The target is a bacterial SET domain protein, from a family of enzymes that methylate lysine. Its binding site spans strands, loops and short helical turns, mixing aromatic patches with charged side chains.

Target sequence: MKNKKKDKVEVKDSEHGKGLFATKALNKDSVIGRVKGKIVNDASHDPRYVIDLGNDQLLVPKAPFRFLNHSCQPNCVLFDWEDEEPDTKTGVKGLYLSALRKIKAGTELTIDYSWPAHFAIPCHCGSKKCRGYIVAEEERHLVDPG

The starting design was a 71-residue minibinder with an extended N-terminal segment and three helices: QRRRRPVRPGSGLMFFPSSYYLFRAHGMEDLAERALAVMEADADSDEFDEEADERMLALMREFYEQLRARQ

In silico complex, binder last:
């Protein structure tokens, strides 16, 4: 039954190992799915795998959304609903992925990682307006080319 | 209409593919191959895979150790 269900995303091989891909066309602003995972409140956890939810809470994503790659011109964005109450068991709001524009089936889904400059690494996303590094736009001037 | 608040990873969030890319970018092919193996094992998981998470974190620690050794 699961294999006949029309999931919106699938993990596939990419030039950078693995990536998350649309299985069907997605309309602009459509909600693609919820980013699920483990909630941790240990600040010593490696920040490279977590999303800071505030209030000392971090989300460690699981498959399939943990396979999202970075693009400097992404086609997706992470969001939460302003009016959603935090889950009483975990204390956090749901985190979701949505399309920034129409996406054709088979297209890789990407987000802007928006890393601080001191975490920046060279970026090869292929975007016409690539920042050269995986880094927040407002911090690109702070990157040390080393 | 419900209002959406964009959420930026911002805190150095590294999804699994970026670890593979990072290792390749620094020529650390052994780490990259091992990261790919972790991703292969995790790709179809229905539940949070604690072992995959711990393995990738260990690879990231090795990566930083190797970077420091190159100074």
């Amino acid at each position: 039954m699961k294999n006949k269900k029309k999931d919106k995303v699938e993990v596939k091989d990419s030039e950078h190992g693995k990536g998350l891909f649309a299985t069907k066309a997605l309309n602009k602003d459509s909600v693609i799915g919820r980013v699920k995972g483990k909630i941790v409140n240990d600040a010593s956890h490696d920040p490279r795998y977590v999303i800071d939810l505030g209030n000392d809470q971090l989300l460690v994503p699981k498959a399939p959304f943990r396979f999202l790659n970075h693009s400097c011109q992404p086609n997706c964005v992470l969001f939460d609903w302003e009016d959603e109450e935090p889950d009483t068991k975990t204390g956090v709001k749901g985190l979701y992925l949505s399309a920034l524009r129409k996406i054709k089936a088979g297209t890789e889904l990407t987000i802007d990682y928006s890393w601080p400059a001191h975490f920046a690494i060279p970026c090869h996303c292929g975007s016409k307006k690539c920042r050269g590094y995986i880094v927040a736009e407002e911090e690109r001037h702070l990157v040390d080319p080393g | 209409q419900r209002r959406r608040r964009p959420v930026r990873p911002g805190s150095g969030l590294m999804f699994f593919p970026s670890s593979y890319y990072l290792f390749r970018a620094h020529g650390m092919e052994d780490l990259a191959e091992r990261a790919l193996a972790v991703m292969e094992a995790d790709a179809d998981s229905d539940e949070f895979d604690e072992e995959a998470d711990e393995r990738m974190l260990a690879l990231m620690r090795e990566f930083y150790e190797q970077l420091r050794a190159r100074q």

All structures and changes in binding described here were computed, and none was checked by experiment. Each round was compared with the reference, the best design up to that point.

Round one made M39A in the binder's second helix, where methionine lay against the target's Lys18 and Phe67. The predicted loss was large. Alanine still reached Phe67 but not Lys18, and binder Phe16 also lost Phe67, so the long side chain probably helped hold this patch together.

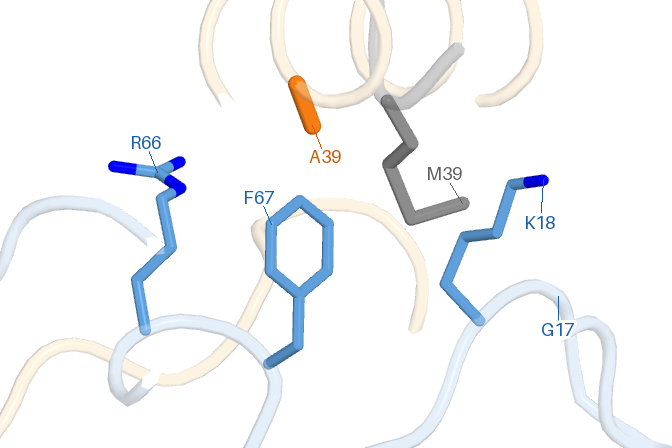
M39A beside target Lys18 and Phe67, with the old side chain gray, the new one orange and target residues blue. Here and below, any dashes link polar atoms that lie close in one sampled model; the text follows the consensus of the predictions, so the two can differ.

Round two combined R4D+G12Q. Binder Arg4 had rested on target Phe79 and Trp81 and hydrogen-bonded to Asp29 and Ser98, while Gly12 made a backbone bond to target Arg48. This design ranked far lower. Aspartate kept the aromatic contacts and glutamine leaned on Pro47 and Arg48, but all those hydrogen bonds vanished, a plausible cost that could have come from either mutation.

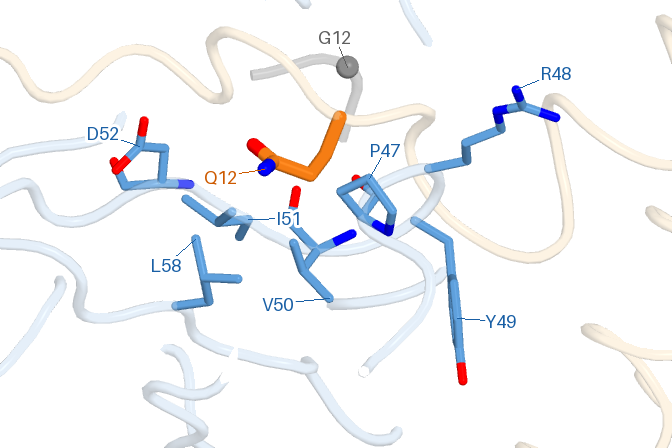
G12Q near target Pro47, Arg48 and Tyr49.

In round three, P6E replaced a strand proline that only grazed target Val77, Leu78 and Phe79. The ranking hardly moved. Glutamate settled against Val77, apparently adding little.

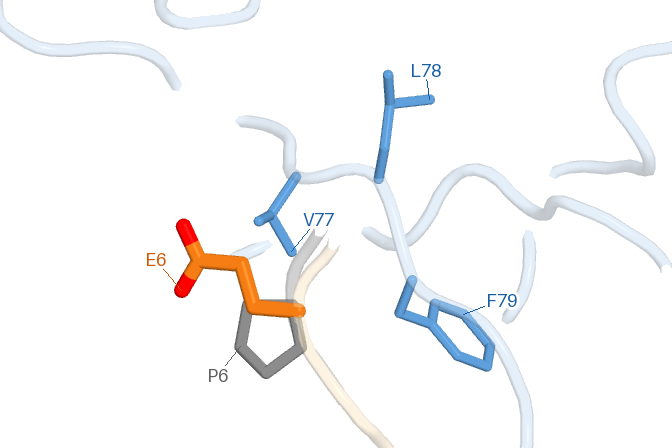
P6E with target Val77, Leu78 and Phe79.

Round four paired F15T+S18G. Binder Phe15 had filled a pocket formed by Phe65, Arg66, Leu68, Ile111 and Tyr113, and Ser18 touched target Tyr113 and Trp115. Predicted binding was essentially unchanged. Threonine hydrogen-bonded to Tyr113 and the Leu68 backbone, while glycine made little contact. The new bonds may have offset the lost ring, or one mutation may have masked the other.

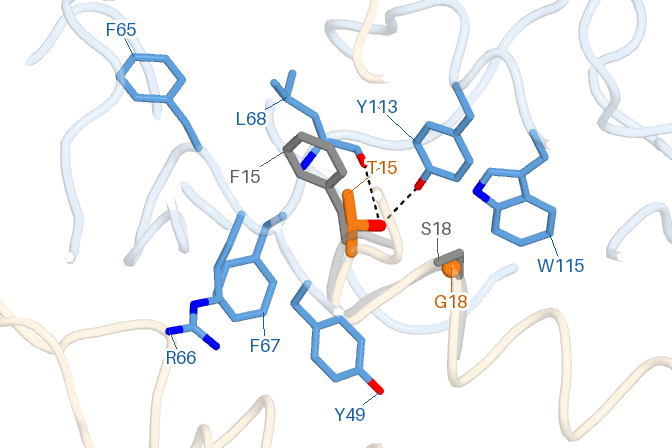
F15T+S18G among target Phe65, Leu68, Tyr113 and Trp115.

Round five brought S45D+L57T. The binder's loop residue Ser45 had brushed target Ala63, and Leu57, in the third helix, lay against target Asp46 and Tyr49. The pair ranked lower. Aspartate gained a backbone bond to Lys62 but sat near the target's Asp7, and threonine scarcely reached leucine's partners. Charge repulsion or lost packing could explain it.

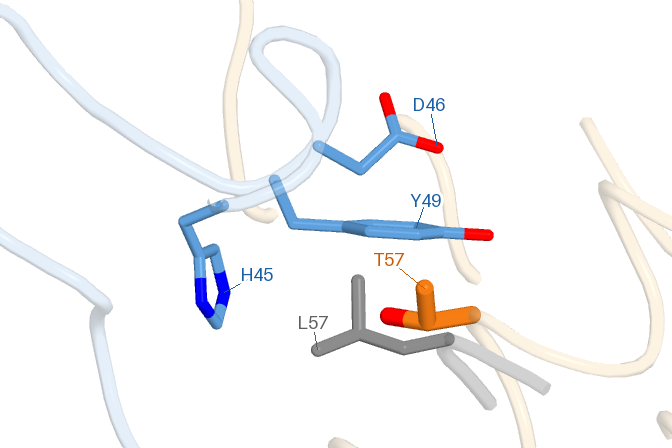
L57T beside target Asp46 and Tyr49.

For round six, Y64R removed a binder tyrosine that stacked against and hydrogen-bonded to target Arg48. There was no appreciable predicted change. Arginine formed a salt bridge with target Asp46 instead, seemingly an even trade.

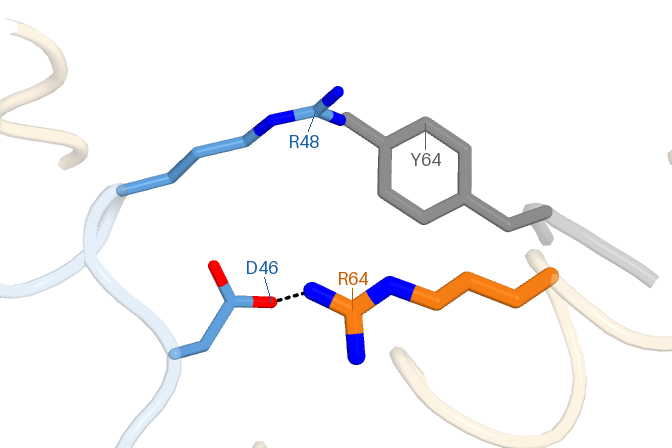
Y64R with target Asp46 and Arg48.

Round seven introduced L13I+F48W. Binder Leu13 had contacted target Tyr49, Val50 and Ile51, with backbone bonds to Pro47 and Trp115, and Phe48 covered the target's Gly37, Lys38 and Val60 through Lys62. The design ranked about level. Its pose shifted, putting isoleucine against Leu59 and Pro61 and tryptophan against Pro61 and Lys62. New backbone bonds to Leu59 perhaps compensated for those lost.

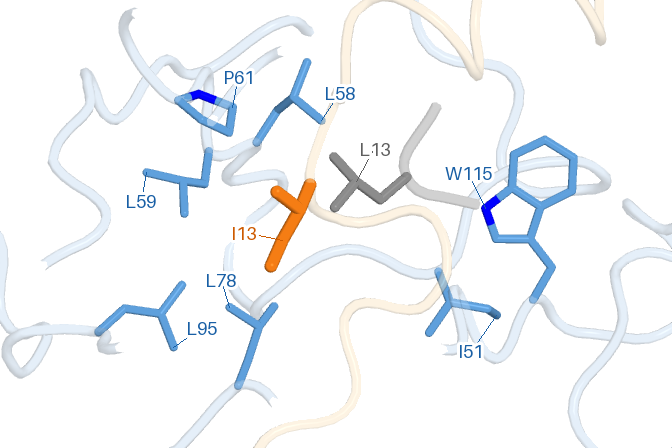
L13I near target Leu58, Leu59 and Pro61.

In round eight, R8Y changed a binder loop arginine that hydrogen-bonded to target Ser114 and formed a salt bridge with Glu138. It ranked higher and became the reference. Tyrosine kept only the packing against Ser114. A ring may suit this surface better than a flexible charged chain, though the contacts alone did not explain the gain.

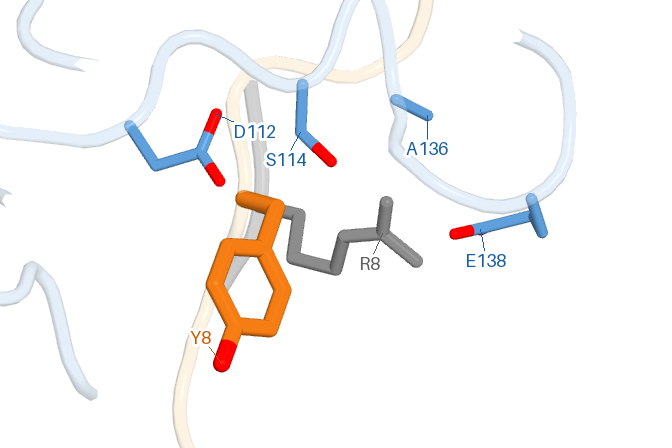
R8Y among target Asp112, Ser114 and Glu138.

Round nine applied Y8A+L13I to that reference, in which binder Tyr8 rested on Ser114 and Leu13 now only skimmed the target. The variant was predicted to bind more weakly. Isoleucine reached Val50 and Ile51, but alanine largely lost Ser114. That fitted a useful role for the ring, without isolating it.

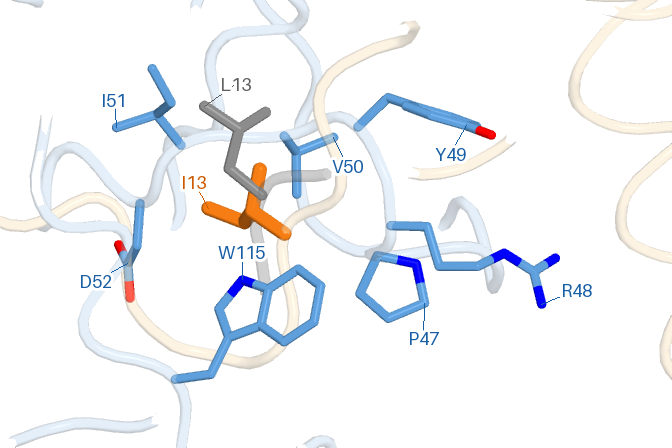
L13I near target Val50, Ile51 and Trp115.

Round ten, Y8K+P9R, altered the same tyrosine and the adjacent proline, which sat against target Leu78 and Tyr113. A predicted loss followed. Lysine found no stable partner and arginine only brushed Ser114, so two flexible cations apparently failed to replace the packing of two rings.

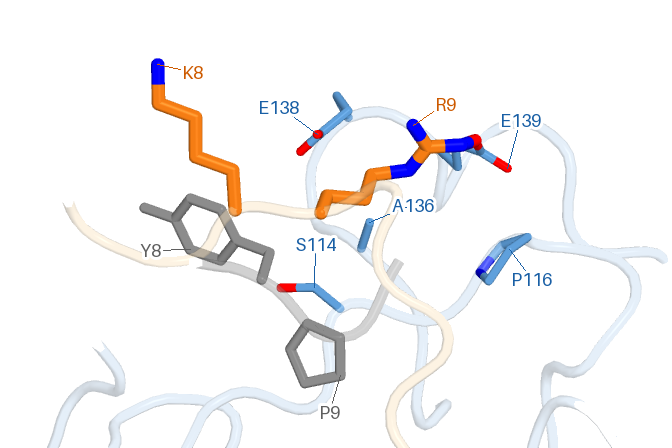
Y8K+P9R near target Ser114 and Glu138, with the old binder laid onto the new pose.

Round eleven made Y20H+D42Q. Binder Tyr20 had lain over target His16 and Gly17, while Asp42 touched Phe67 and formed a salt bridge with Arg66. The design fell far down the ranking. Histidine made only faint contact, and glutamine offered Arg66 a neutral hydrogen bond. Both the reduced packing and the missing charge were plausible causes.

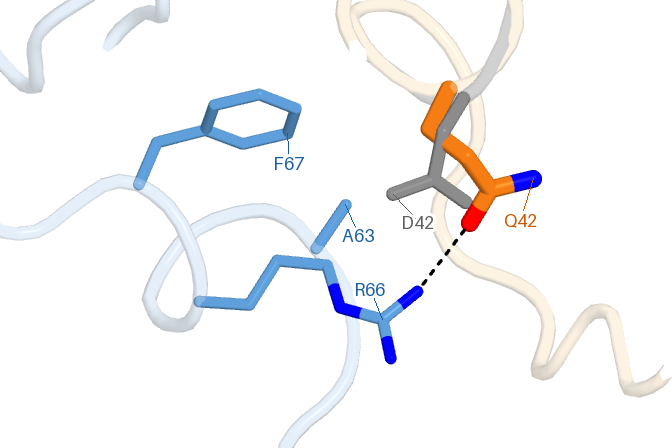
D42Q beside target Ala63, Arg66 and Phe67.

In round twelve, F15R+L57T changed the binder's pocket phenylalanine and the leucine beside target Tyr49. Much weaker binding was predicted. Arginine lay outside the pocket, against Tyr49 and near the positive Arg66, and binder Phe16 lost its backbone bond to Arg66. A cation probably suited this spot poorly, although Thr57 again made little contact and may have shared the cost.

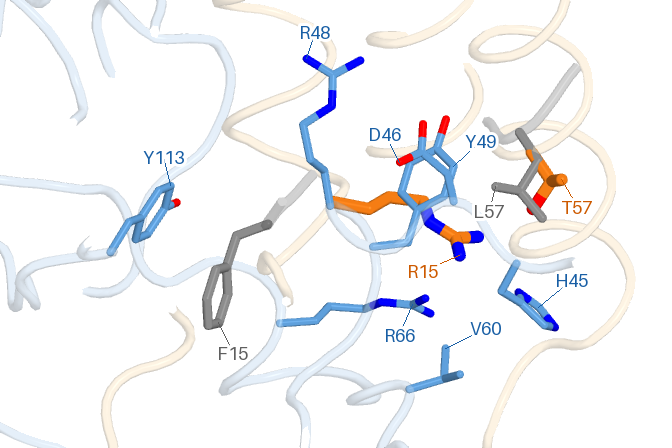
F15R+L57T with target Asp46, Tyr49, Arg66 and Tyr113.

Round thirteen tested G10A, at a binder glycine then loosely facing target Tyr113 through Pro116. The ranking held steady. Alanine merely grazed Asp52 and Pro116, suggesting room for a methyl group but no reward for it.

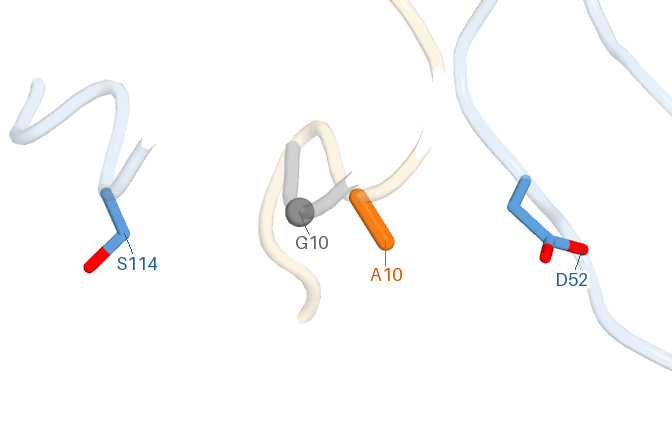
G10A near target Asp52 and Ser114.

Round fourteen, F15S+D42S, replaced the binder's pocket ring and its acidic partner for Arg66. It ranked lower. Ser15 hydrogen-bonded to Leu68 and Tyr113, as threonine had, but Ser42 formed no salt bridge. Since threonine had been tolerated alongside S18G, the lost charge was a reasonable suspect, though serine also offered the pocket less bulk.

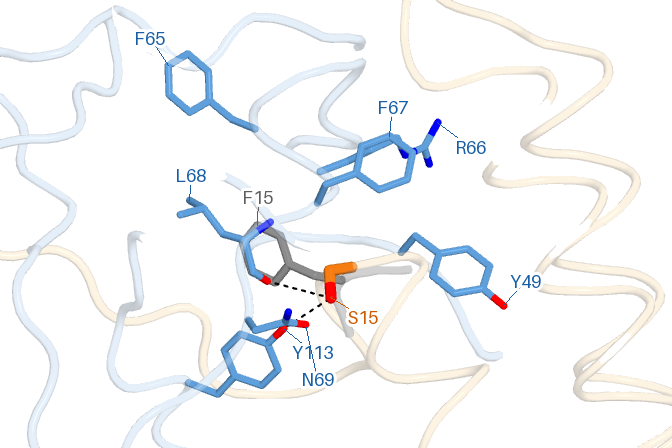
F15S among target Phe65, Arg66, Leu68 and Tyr113.

Round fifteen combined M14A+Y21L. Binder Met14 had lain along target Arg48 and Tyr49, with a backbone bond to Arg48, and Tyr21 touched His16 and hydrogen-bonded to His124. The result was a predicted gain, and both mutations entered the reference. Alanine tucked against Val50, Ile51 and Pro61, binder Leu13 picked up Arg48 and Phe119, and Leu21 kept only His16. The smaller residue may have let the loop reseat, but neither mutation was tried alone.

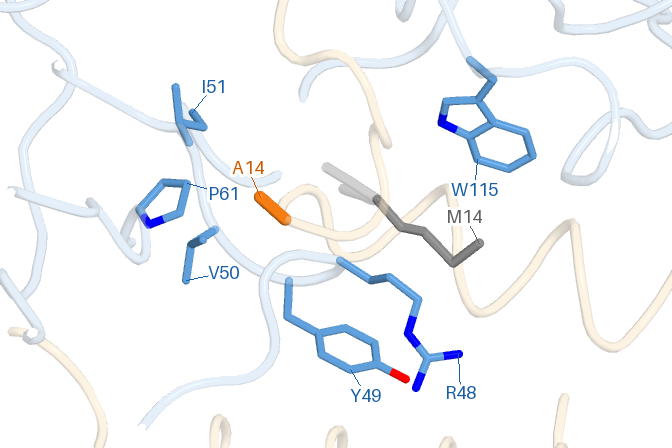
M14A near target Arg48, Val50, Ile51 and Pro61.

Round sixteen joined P6E+S18G, at the binder proline that skimmed Val77 through Phe79 and the serine touching Tyr113 and Trp115. This design was predicted to bind more tightly, and both were kept. Glutamate again met Val77, while glycine made a backbone hydrogen bond to Tyr113, perhaps by allowing a closer approach. Each had appeared in an earlier neutral round, so the benefit may have depended on their pairing or on the mutations adopted since.

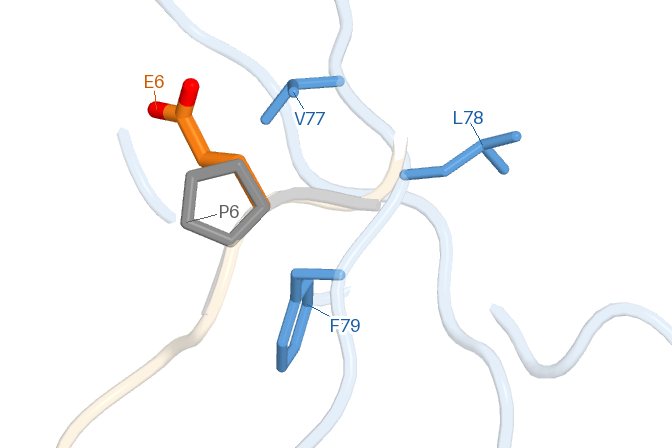
P6E against target Val77, Leu78 and Phe79.

That design, carrying P6E+R8Y+M14A+S18G+Y21L, was the best overall. It ranked far higher than the start, and its interface was predicted with confidence.

Final sequence: QRRRREVYPGSGLAFFPGSYLLFRAHGMEDLAERALAVMEADADSDEFDEEADERMLALMREFYEQLRARQ

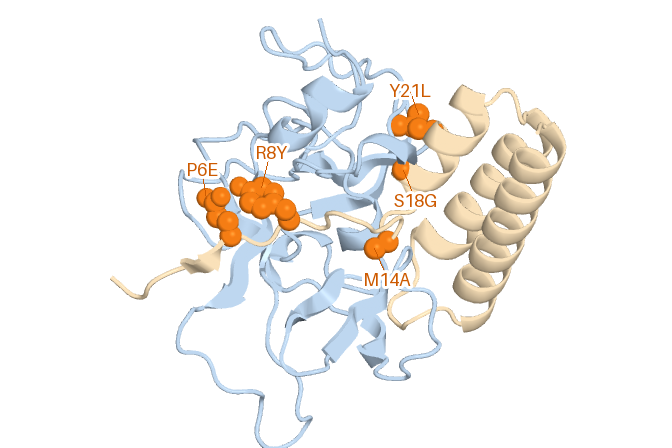
The final complex, with the target pale blue, the binder pale orange and the side chains that differ from the start as orange spheres.

Taken together, the predictions favored an extended binder segment pairing its backbone with target Leu78 through Glu82, with Arg4 supplying hydrogen bonds, an aromatic ring at position 8 and proline at 9. Binder Phe15 occupied the pocket beside Tyr113, although threonine was tolerated in one combination. Small residues at 14 and 18 and leucine at 21 belonged to the favored design, each adopted as part of a pair. Along the binder's helices, the predictions favored a long hydrophobic side chain at 39 for Lys18 and Phe67, tyrosine at 20 over His16 and Gly17, an acid at 42 facing Arg66, and leucine over threonine at 57.

The clearest thing to avoid was trimming Met39 to alanine. On the evidence of paired mutations, the predictions also disfavored a cation at 15 or 9, an acid at 4 or 45, glutamine at 12, and removing the charge at 42.